# Redesigning an antibody against a type I restriction-modification methyltransferase subunit

A glutamate sits at the heart of this site, touched by each of the antibody's heavy-chain binding loops. It belongs to the methyltransferase subunit of a type I restriction-modification system, and it lies between an acidic loop and a more hydrophobic helical surface.

Target sequence: MAETNTSNVGFEKQIWDAACVLRGNLDASEYKSVVLGLIFLKYISDRFEVKYQELVDEGDGFEEDKDEYTAENIFFVPENARWSVIAAAAHTSEIGTVIDDAMRAIEQENKRLKDILPKNFARQELDKRRLGDVVDLFTNIQR

Starting antibody Fv: VH: EVQLVESGGGLVQPGGSLRLSCAASGFIFLQYQMSWVRQAPGKGPEWVANIYPDGKNKHYVDSVKGRFTISRDNAKNSLYLQMNSLRAEDTAVYYCARFNSNSKYFDYWGQGTLVTVSS VL: DIQMTQSPSSLSASVGDRVTVTCRASEFIRGSLNWYQQKPGKAPKVLIYATDNLQSGVPSRFSGSGSGTDFTLTISSLQPEDFATYYCQQSNSKTWTFGQGTKLEIK

Predicted starting complex, target first:
Amino acid sequence: MAETNTSNVGFEKQIWDAACVLRGNLDASEYKSVVLGLIFLKYISDRFEVKYQELVDEGDGFEEDKDEYTAENIFFVPENARWSVIAAAAHTSEIGTVIDDAMRAIEQENKRLKDILPKNFARQELDKRRLGDVVDLFTNIQR
Amino acid sequence: EVQLVESGGGLVQPGGSLRLSCAASGFIFLQYQMSWVRQAPGKGPEWVANIYPDGKNKHYVDSVKGRFTISRDNAKNSLYLQMNSLRAEDTAVYYCARFNSNSKYFDYWGQGTLVTVSS
Amino acid sequence: DIQMTQSPSSLSASVGDRVTVTCRASEFIRGSLNWYQQKPGKAPKVLIYATDNLQSGVPSRFSGSGSGTDFTLTISSLQPEDFATYYCQQSNSKTWTFGQGTKLEIK
């Protein structure tokens, strides 16, 4: 049996698992926004990190030059928005603020994303422990 | 209010070792690159070392490579500089500095800790 | 490493004077050129970042200009609190260097 859906099953499972973590905390429209926002953030981060590592390996010091990413239609991820920073904050009381700061920083550096990314991860009704569990879930995703 | 407080300076003989600390408060420490910048008496500042938020990407001025190690503990909001094989030319006030990576400048500095390397 | 050379090394001026300090880089700078003020016994404080951007809380009499290898800090009307040492600093992606300083003294 050819399982052409193996990568899709993994991606859909990740969405399902994240939704399940949040369902008891938020209504459907709210946890959808949280899950989709984090999926997009992780996607941006993974694409950025591939190019970042290529530039580091070239050794010319251009890994922090936004133009190197824009030339290939890769969104530039500012330092405070990188997934390693978000993952380090996953089980701190500041995780919501760290994610909101990341979203703002990405929009500031990438005008095409202005006002697209959700920035309400710090709100009180969002359980920060569950949010951290979702961040852990996405941290363990293979590209 | 951003605050950076250095400690651990002192008098040490050439070849000795010293560990500097910097306690940070008033901002989310794990979001920022941090540096040590030193200033010898009567001289301008010299950047010494920088560390990225993840604690793994580190850079040093050539004169300290192999002798100094920058590190951070994000859970304790603390920056460190381990200084080994100290030399007379390492004598300086050592500043903890926060790096604004968006515009690439040092936006906050501590008051410094004095390291004197003398026989 | 990019060497930063400031001139003059020292300067005497009176309150109200217009003062200009220059900074030359040994290589073309694409990145940020920053200006810091330092008073005796104190840490440096940023005045200007990225050539011509005034840091919040810094008086508008301070301004920066320049490009490539030649950069200038200007104080349009010198005040008593401006007597200090001024440093330029470049922040290329891997190495960051300061000028040797310009000491501004009261005449």

All structures and effects described here are computed, and none is measured by experiment. Numbering runs sequentially along each chain. Antibody residues are labelled VH or VL, and the central glutamate is target E79. Each design is compared with the template, meaning the best design so far.

## VH Y52→K / VH S101→D / VL K94→I

VH Y52 hydrogen-bonds to target E64 and packs against E64 and E79. VH S101 hydrogen-bonds to E79, and VL K94 rests on target G61. With these substitutions, predicted affinity decreases relative to the template. No reliable pose emerges. An aspartate beside E79 may be repelled, but the other substitutions could contribute too.

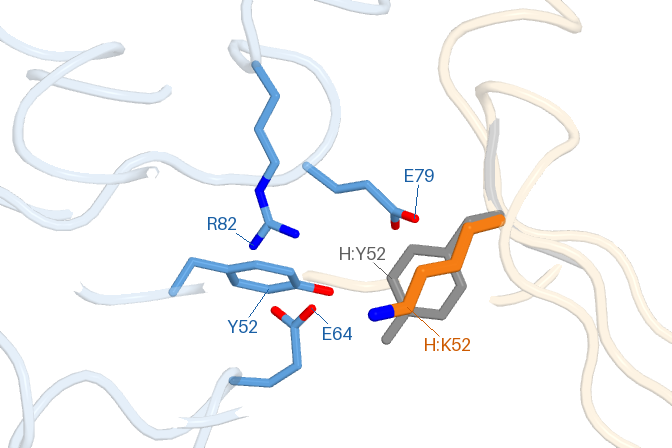
VH Y52→K laid onto the template's pose near target Y52, E64, E79 and R82, with the old side chain gray, the new one orange and target residues blue. Each close-up shows one of several predicted models, with close polar atoms joined by dashes; the text goes by what most predictions agree on, which may be fewer bonds.

## VH S103→Y

VH S103, in CDR-H3, has no steady contact with the target. The model predicts impaired binding for the tyrosine, and the complex has no dependable geometry. The contacts do not explain why.

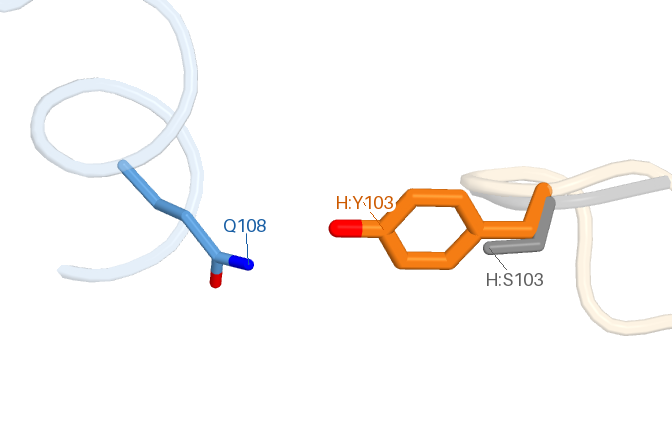
VH S103→Y with target Q108.

## VH L30→T / VH D54→N / VL R30→D

VH L30 packs on target A89, VH D54 grazes target S84, and VL R30 forms a salt bridge with target D65. This variant is expected to bind worse, and its placement is uncertain. Reversing the charge opposite D65 is a plausible cause, as is shrinking the hydrophobic side chain at A89.

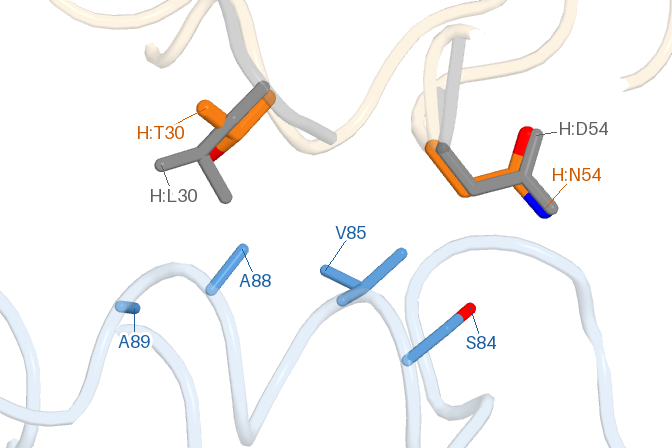
VH L30→T / VH D54→N laid onto the template's pose near target S84, V85, A88 and A89.

## VH Q31→Y / VH D54→N / VH S101→H

VH Q31 lies against target N80 and hydrogen-bonds to target D101. VH D54 skims S84, while VH S101 bonds to E79. Once these substitutions are made, the antibody is predicted to bind more loosely. No trustworthy pose results. Replacing small or flexible polar groups with rings may disturb the hydrogen bonds to the target's carboxylates.

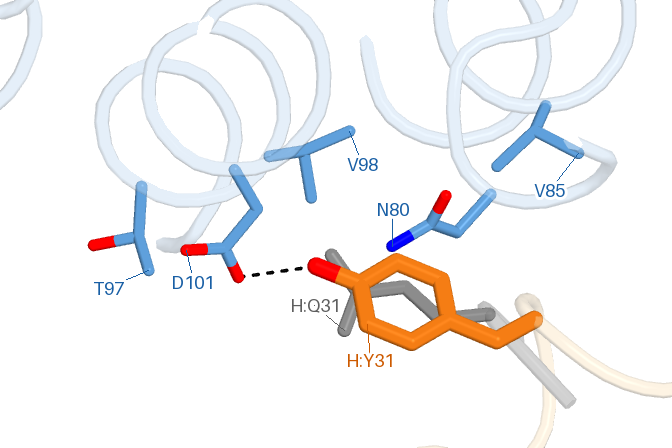
VH Q31→Y with target N80, V85, T97, V98 and D101.

## VH S101→H

Here the serine that bonds to and packs on target E79 is replaced alone. Predicted binding drops, and the model cannot settle on a pose. This substitution is therefore enough to harm the template, perhaps because histidine cannot fit where the small hydroxyl does.

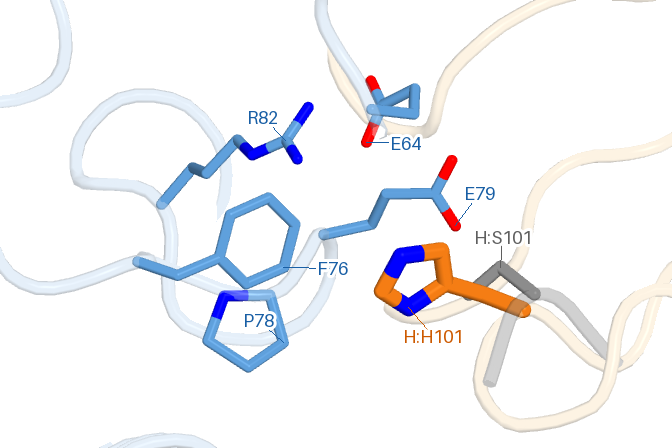
VH S101→H with target E64, F76, P78, E79 and R82.

## VH P53→A / VH D54→V / VH S103→Y

VH P53 packs on target E79 and V85, VH D54 only brushes S84, and VH S103 has no lasting partner. Computed affinity increases greatly, and this design becomes the template with all three substitutions.

VH A53 still packs on E79 and now hydrogen-bonds to it through the backbone, plausibly because alanine has the amide hydrogen that proline lacks. VH V54 packs on S84 and V85, a surface that probably suits valine better than a charged group. VH Y103 hydrogen-bonds to target Q108. Since that tyrosine was unfavorable alone, the CDR-H2 pair is the likelier source of the gain, although neither member is tested separately.

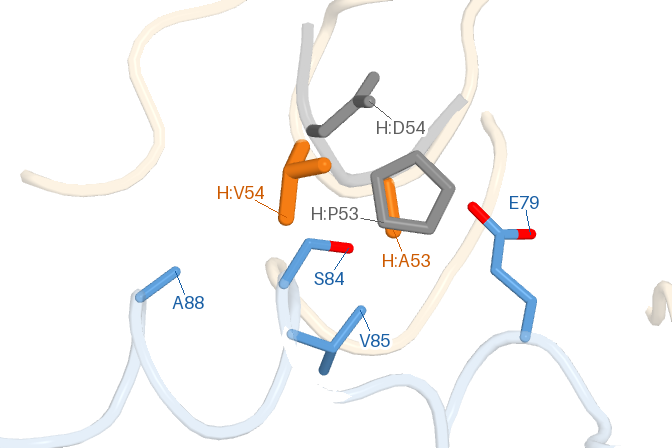
VH P53→A / VH D54→V with target E79, S84, V85 and A88.

## VH K104→H

VH K104 makes only glancing contact with target E64. The model predicts severely impaired binding with histidine. The new residue grazes E64 just as lightly, so direct contacts do not explain the loss. Lysine's positive charge may matter near this acidic loop, where a mostly neutral histidine would offer less attraction.

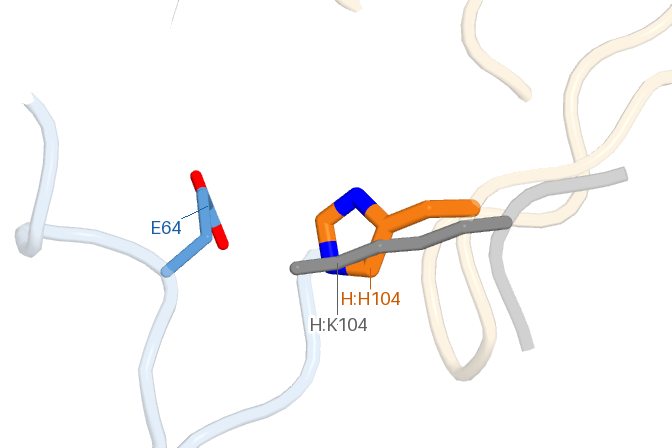
VH K104→H with target E64.

## VH Y52→G / VH N102→D / VH Y103→F

VH Y52 bonds to target E64 and packs on E64 and E79. VH N102 lightly touches target K66 and P78, and VH Y103 bonds to Q108. This variant is expected to bind far worse, with no convincing pose. It removes a whole side chain, adds negative charge near an acidic surface and deletes a hydroxyl, and any of these could be responsible.

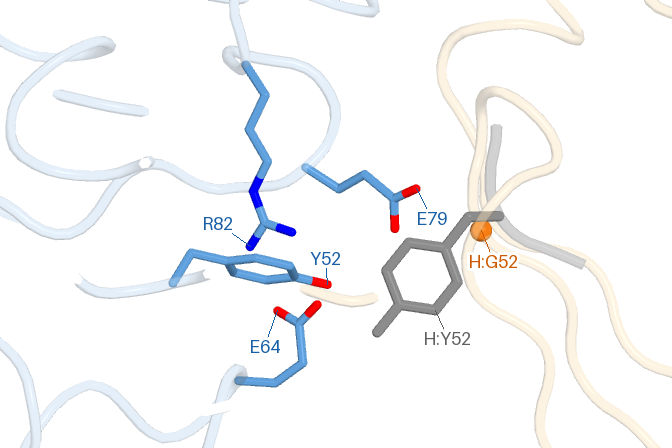
VH Y52→G with target Y52, E64, E79 and R82.

## VH Y52→Q

The same tyrosine, with its contacts to target E64 and E79, is now replaced alone. With glutamine, the antibody is predicted to bind more tightly, and this design becomes the template.

VH Q52 hydrogen-bonds to and packs on the target's own Y52. Other contacts shift as well: VH Q33 gains a hydrogen bond to target E64, VH N57 gains one to E63, and VH V54 reaches A88. In exchange, VH I28 leaves target T97, VH Y103 loses its bond to Q108, and VL K94 loses a salt bridge to E63. A slimmer side chain that can both donate and accept hydrogen bonds may let the neighboring residues settle into a better fit.

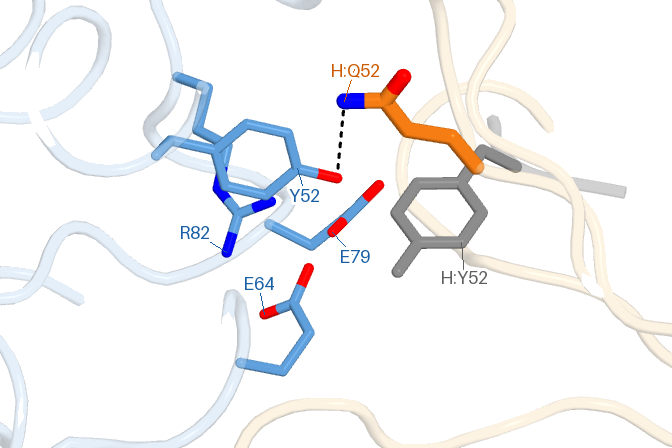
VH Y52→Q with target Y52, E64, E79 and R82.

## VH Q31→L / VH Q33→E / VH V54→D

VH Q31 contacts target N80 and D101, VH Q33 bonds to E64 and E79, and VH V54 packs on S84, V85 and A88. Predicted binding falls sharply, and no pose is well supported. Glutamate at VH 33 would face the target's carboxylates and aspartate at VH 54 a largely nonpolar patch, but their costs cannot be separated from that of the leucine.

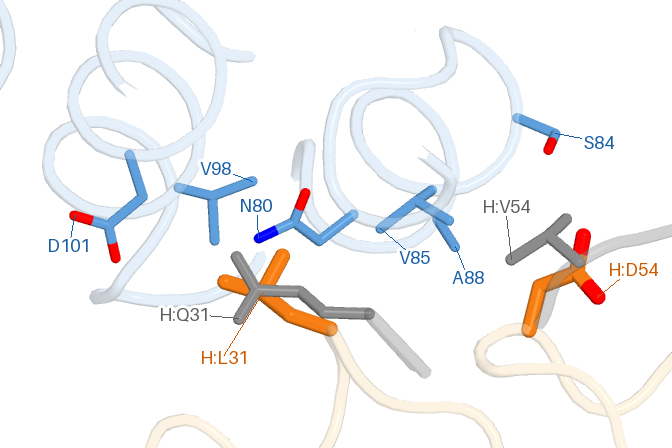
VH Q31→L / VH V54→D with target N80, S84, V85, A88, V98 and D101.

## VH L30→F / VH S101→G / VL S93→I

VH L30 sits on target A89. In this template VH S101 only skims E64 and E79, and VL S93 skims D60 and G61. Computed affinity decreases greatly, and the docking is unresolved. Phenylalanine may crowd the helix, or glycine may loosen CDR-H3, but no single cause is isolated.

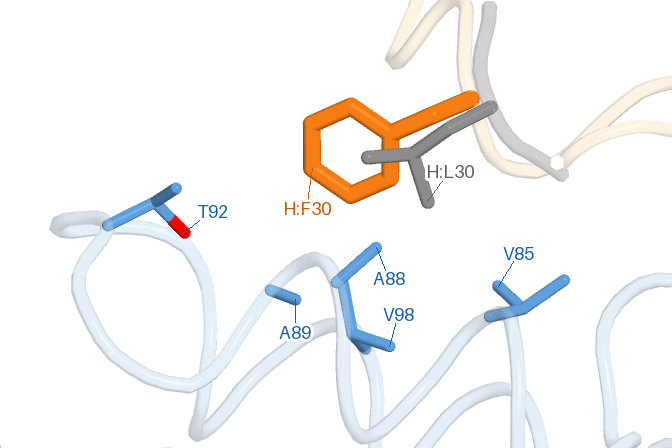
VH L30→F with target V85, A88, A89, T92 and V98.

## VH L30→Y / VH S101→K / VL K94→L

VH L30 packs on target A89, and VH S101 sits at the edge of E64 and E79. VL K94 hydrogen-bonds to the backbone of target G59, packs on D60 and shares a backbone-to-backbone bond with it. The model predicts heavily impaired binding and finds no secure pose. Leucine lacks lysine's side-chain donor and charge, while both VH substitutions add bulk that may not fit.

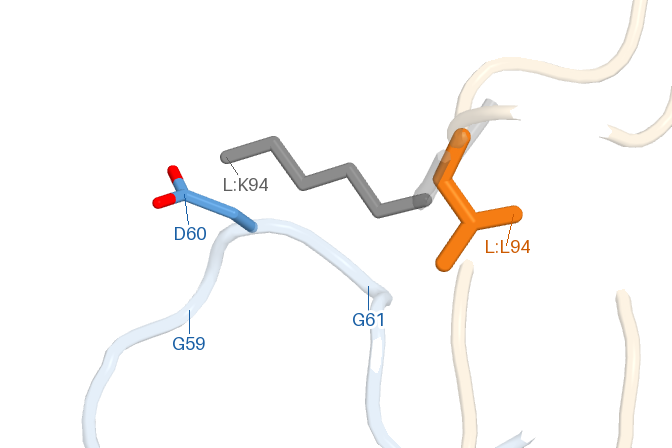
VL K94→L laid onto the template's pose near target G59, D60 and G61.

## VH Q52→Y / VH V54→D / VL G31→S

VH Q52 engages target Y52, VH V54 covers S84, V85 and A88, and VL G31 has no persistent contact. This variant is expected to bind much worse, and its orientation is uncertain. Both VH substitutions restore starting residues. The loss exceeds the earlier gain from glutamine, which hints that valine matters too, although the VL substitution clouds the comparison.

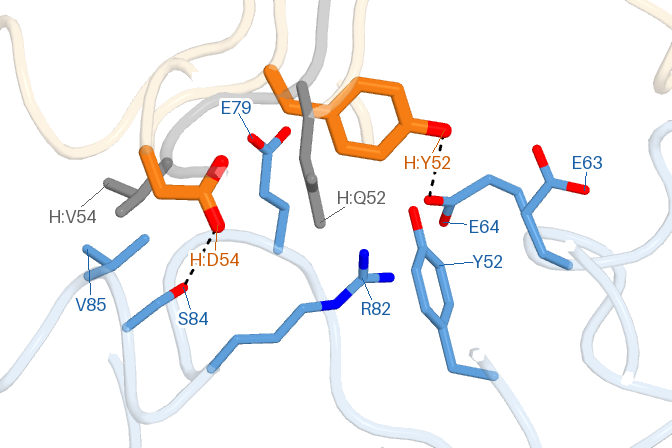
VH Q52→Y / VH V54→D with target Y52, E63, E64, E79, R82, S84 and V85.

## VH Q31→L

The glutamine that packs on target N80 and bonds to D101 is replaced alone. With leucine, the antibody is predicted to bind far more loosely, and no credible pose remains. Leucine is similar in size but has no side-chain hydrogen-bond donor, so the amide's pairing with D101 is probably what counts.

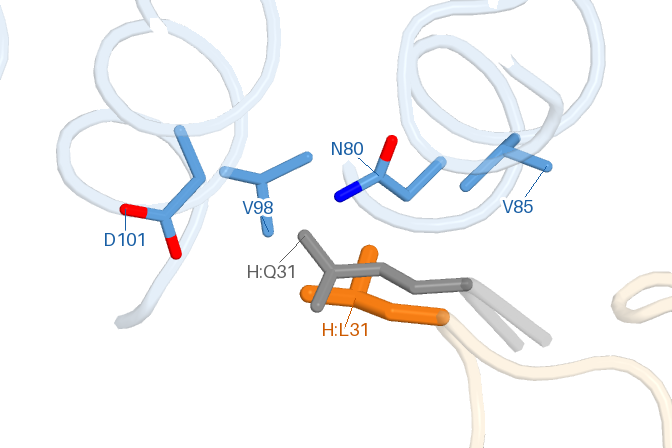
VH Q31→L with target N80, V85, V98 and D101.

## VH L30→Y / VH N57→Y / VL S93→D

VH L30 rests on target A89, VH N57 bonds to target Y52 and E63, and VL S93 brushes D60 and G61. Predicted binding drops steeply, and the model cannot place the antibody with confidence. The tyrosines may be too large, and the aspartate may be repelled by D60.

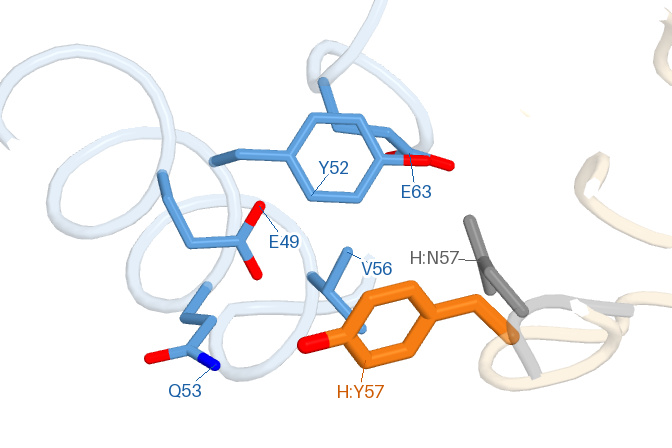
VH N57→Y with target E49, Y52, Q53, V56 and E63.

## The final design

The best design carries VH Y52→Q / P53→A / D54→V / S103→Y. Its interface is confidently modelled, and it is predicted to bind far better than the starting antibody.

Final sequences: VH: EVQLVESGGGLVQPGGSLRLSCAASGFIFLQYQMSWVRQAPGKGPEWVANIQAVGKNKHYVDSVKGRFTISRDNAKNSLYLQMNSLRAEDTAVYYCARFNSNYKYFDYWGQGTLVTVSS VL: DIQMTQSPSSLSASVGDRVTVTCRASEFIRGSLNWYQQKPGKAPKVLIYATDNLQSGVPSRFSGSGSGTDFTLTISSLQPEDFATYYCQQSNSKTWTFGQGTKLEIK

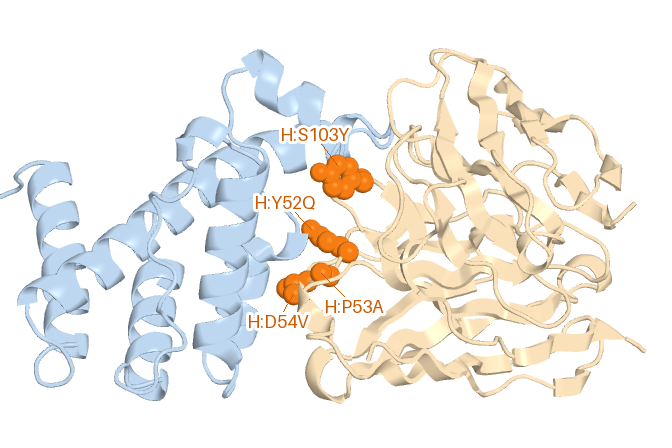
The whole final complex, with the target pale blue, the antibody pale orange and the side chains that differ from the start as orange spheres.

## What this target wants from a binder

At the center, the predictions favor neutral hydrogen-bonding groups. VH Q33 bonds to target E64 and E79, the backbone of VH A53 to E79, and VH Q31 to D101. VH Q52 and N57 engage target Y52, while VH N57 and H59 bond to E63.

Along the helices, they favor aliphatic side chains: VH V54 on target S84, V85 and A88, VH L30 on A89, and VH I28 on E94 and V98. Around the acidic loop, they favor positive residues: VH K104 against E64, VL R30 paired with D65 and E68, and VL K94 at G59 and D60.

The clearest substitutions to avoid are leucine at VH 31 and histidine at VH 101 or 104, each unfavorable on its own. Tyrosine at VH 103 is also unfavorable alone and has no steady contact in the final model, so its value is unproven. New acidic residues and aromatic rings at VH 30 appear only in losing combinations, which makes the predicted case against them suggestive but less direct.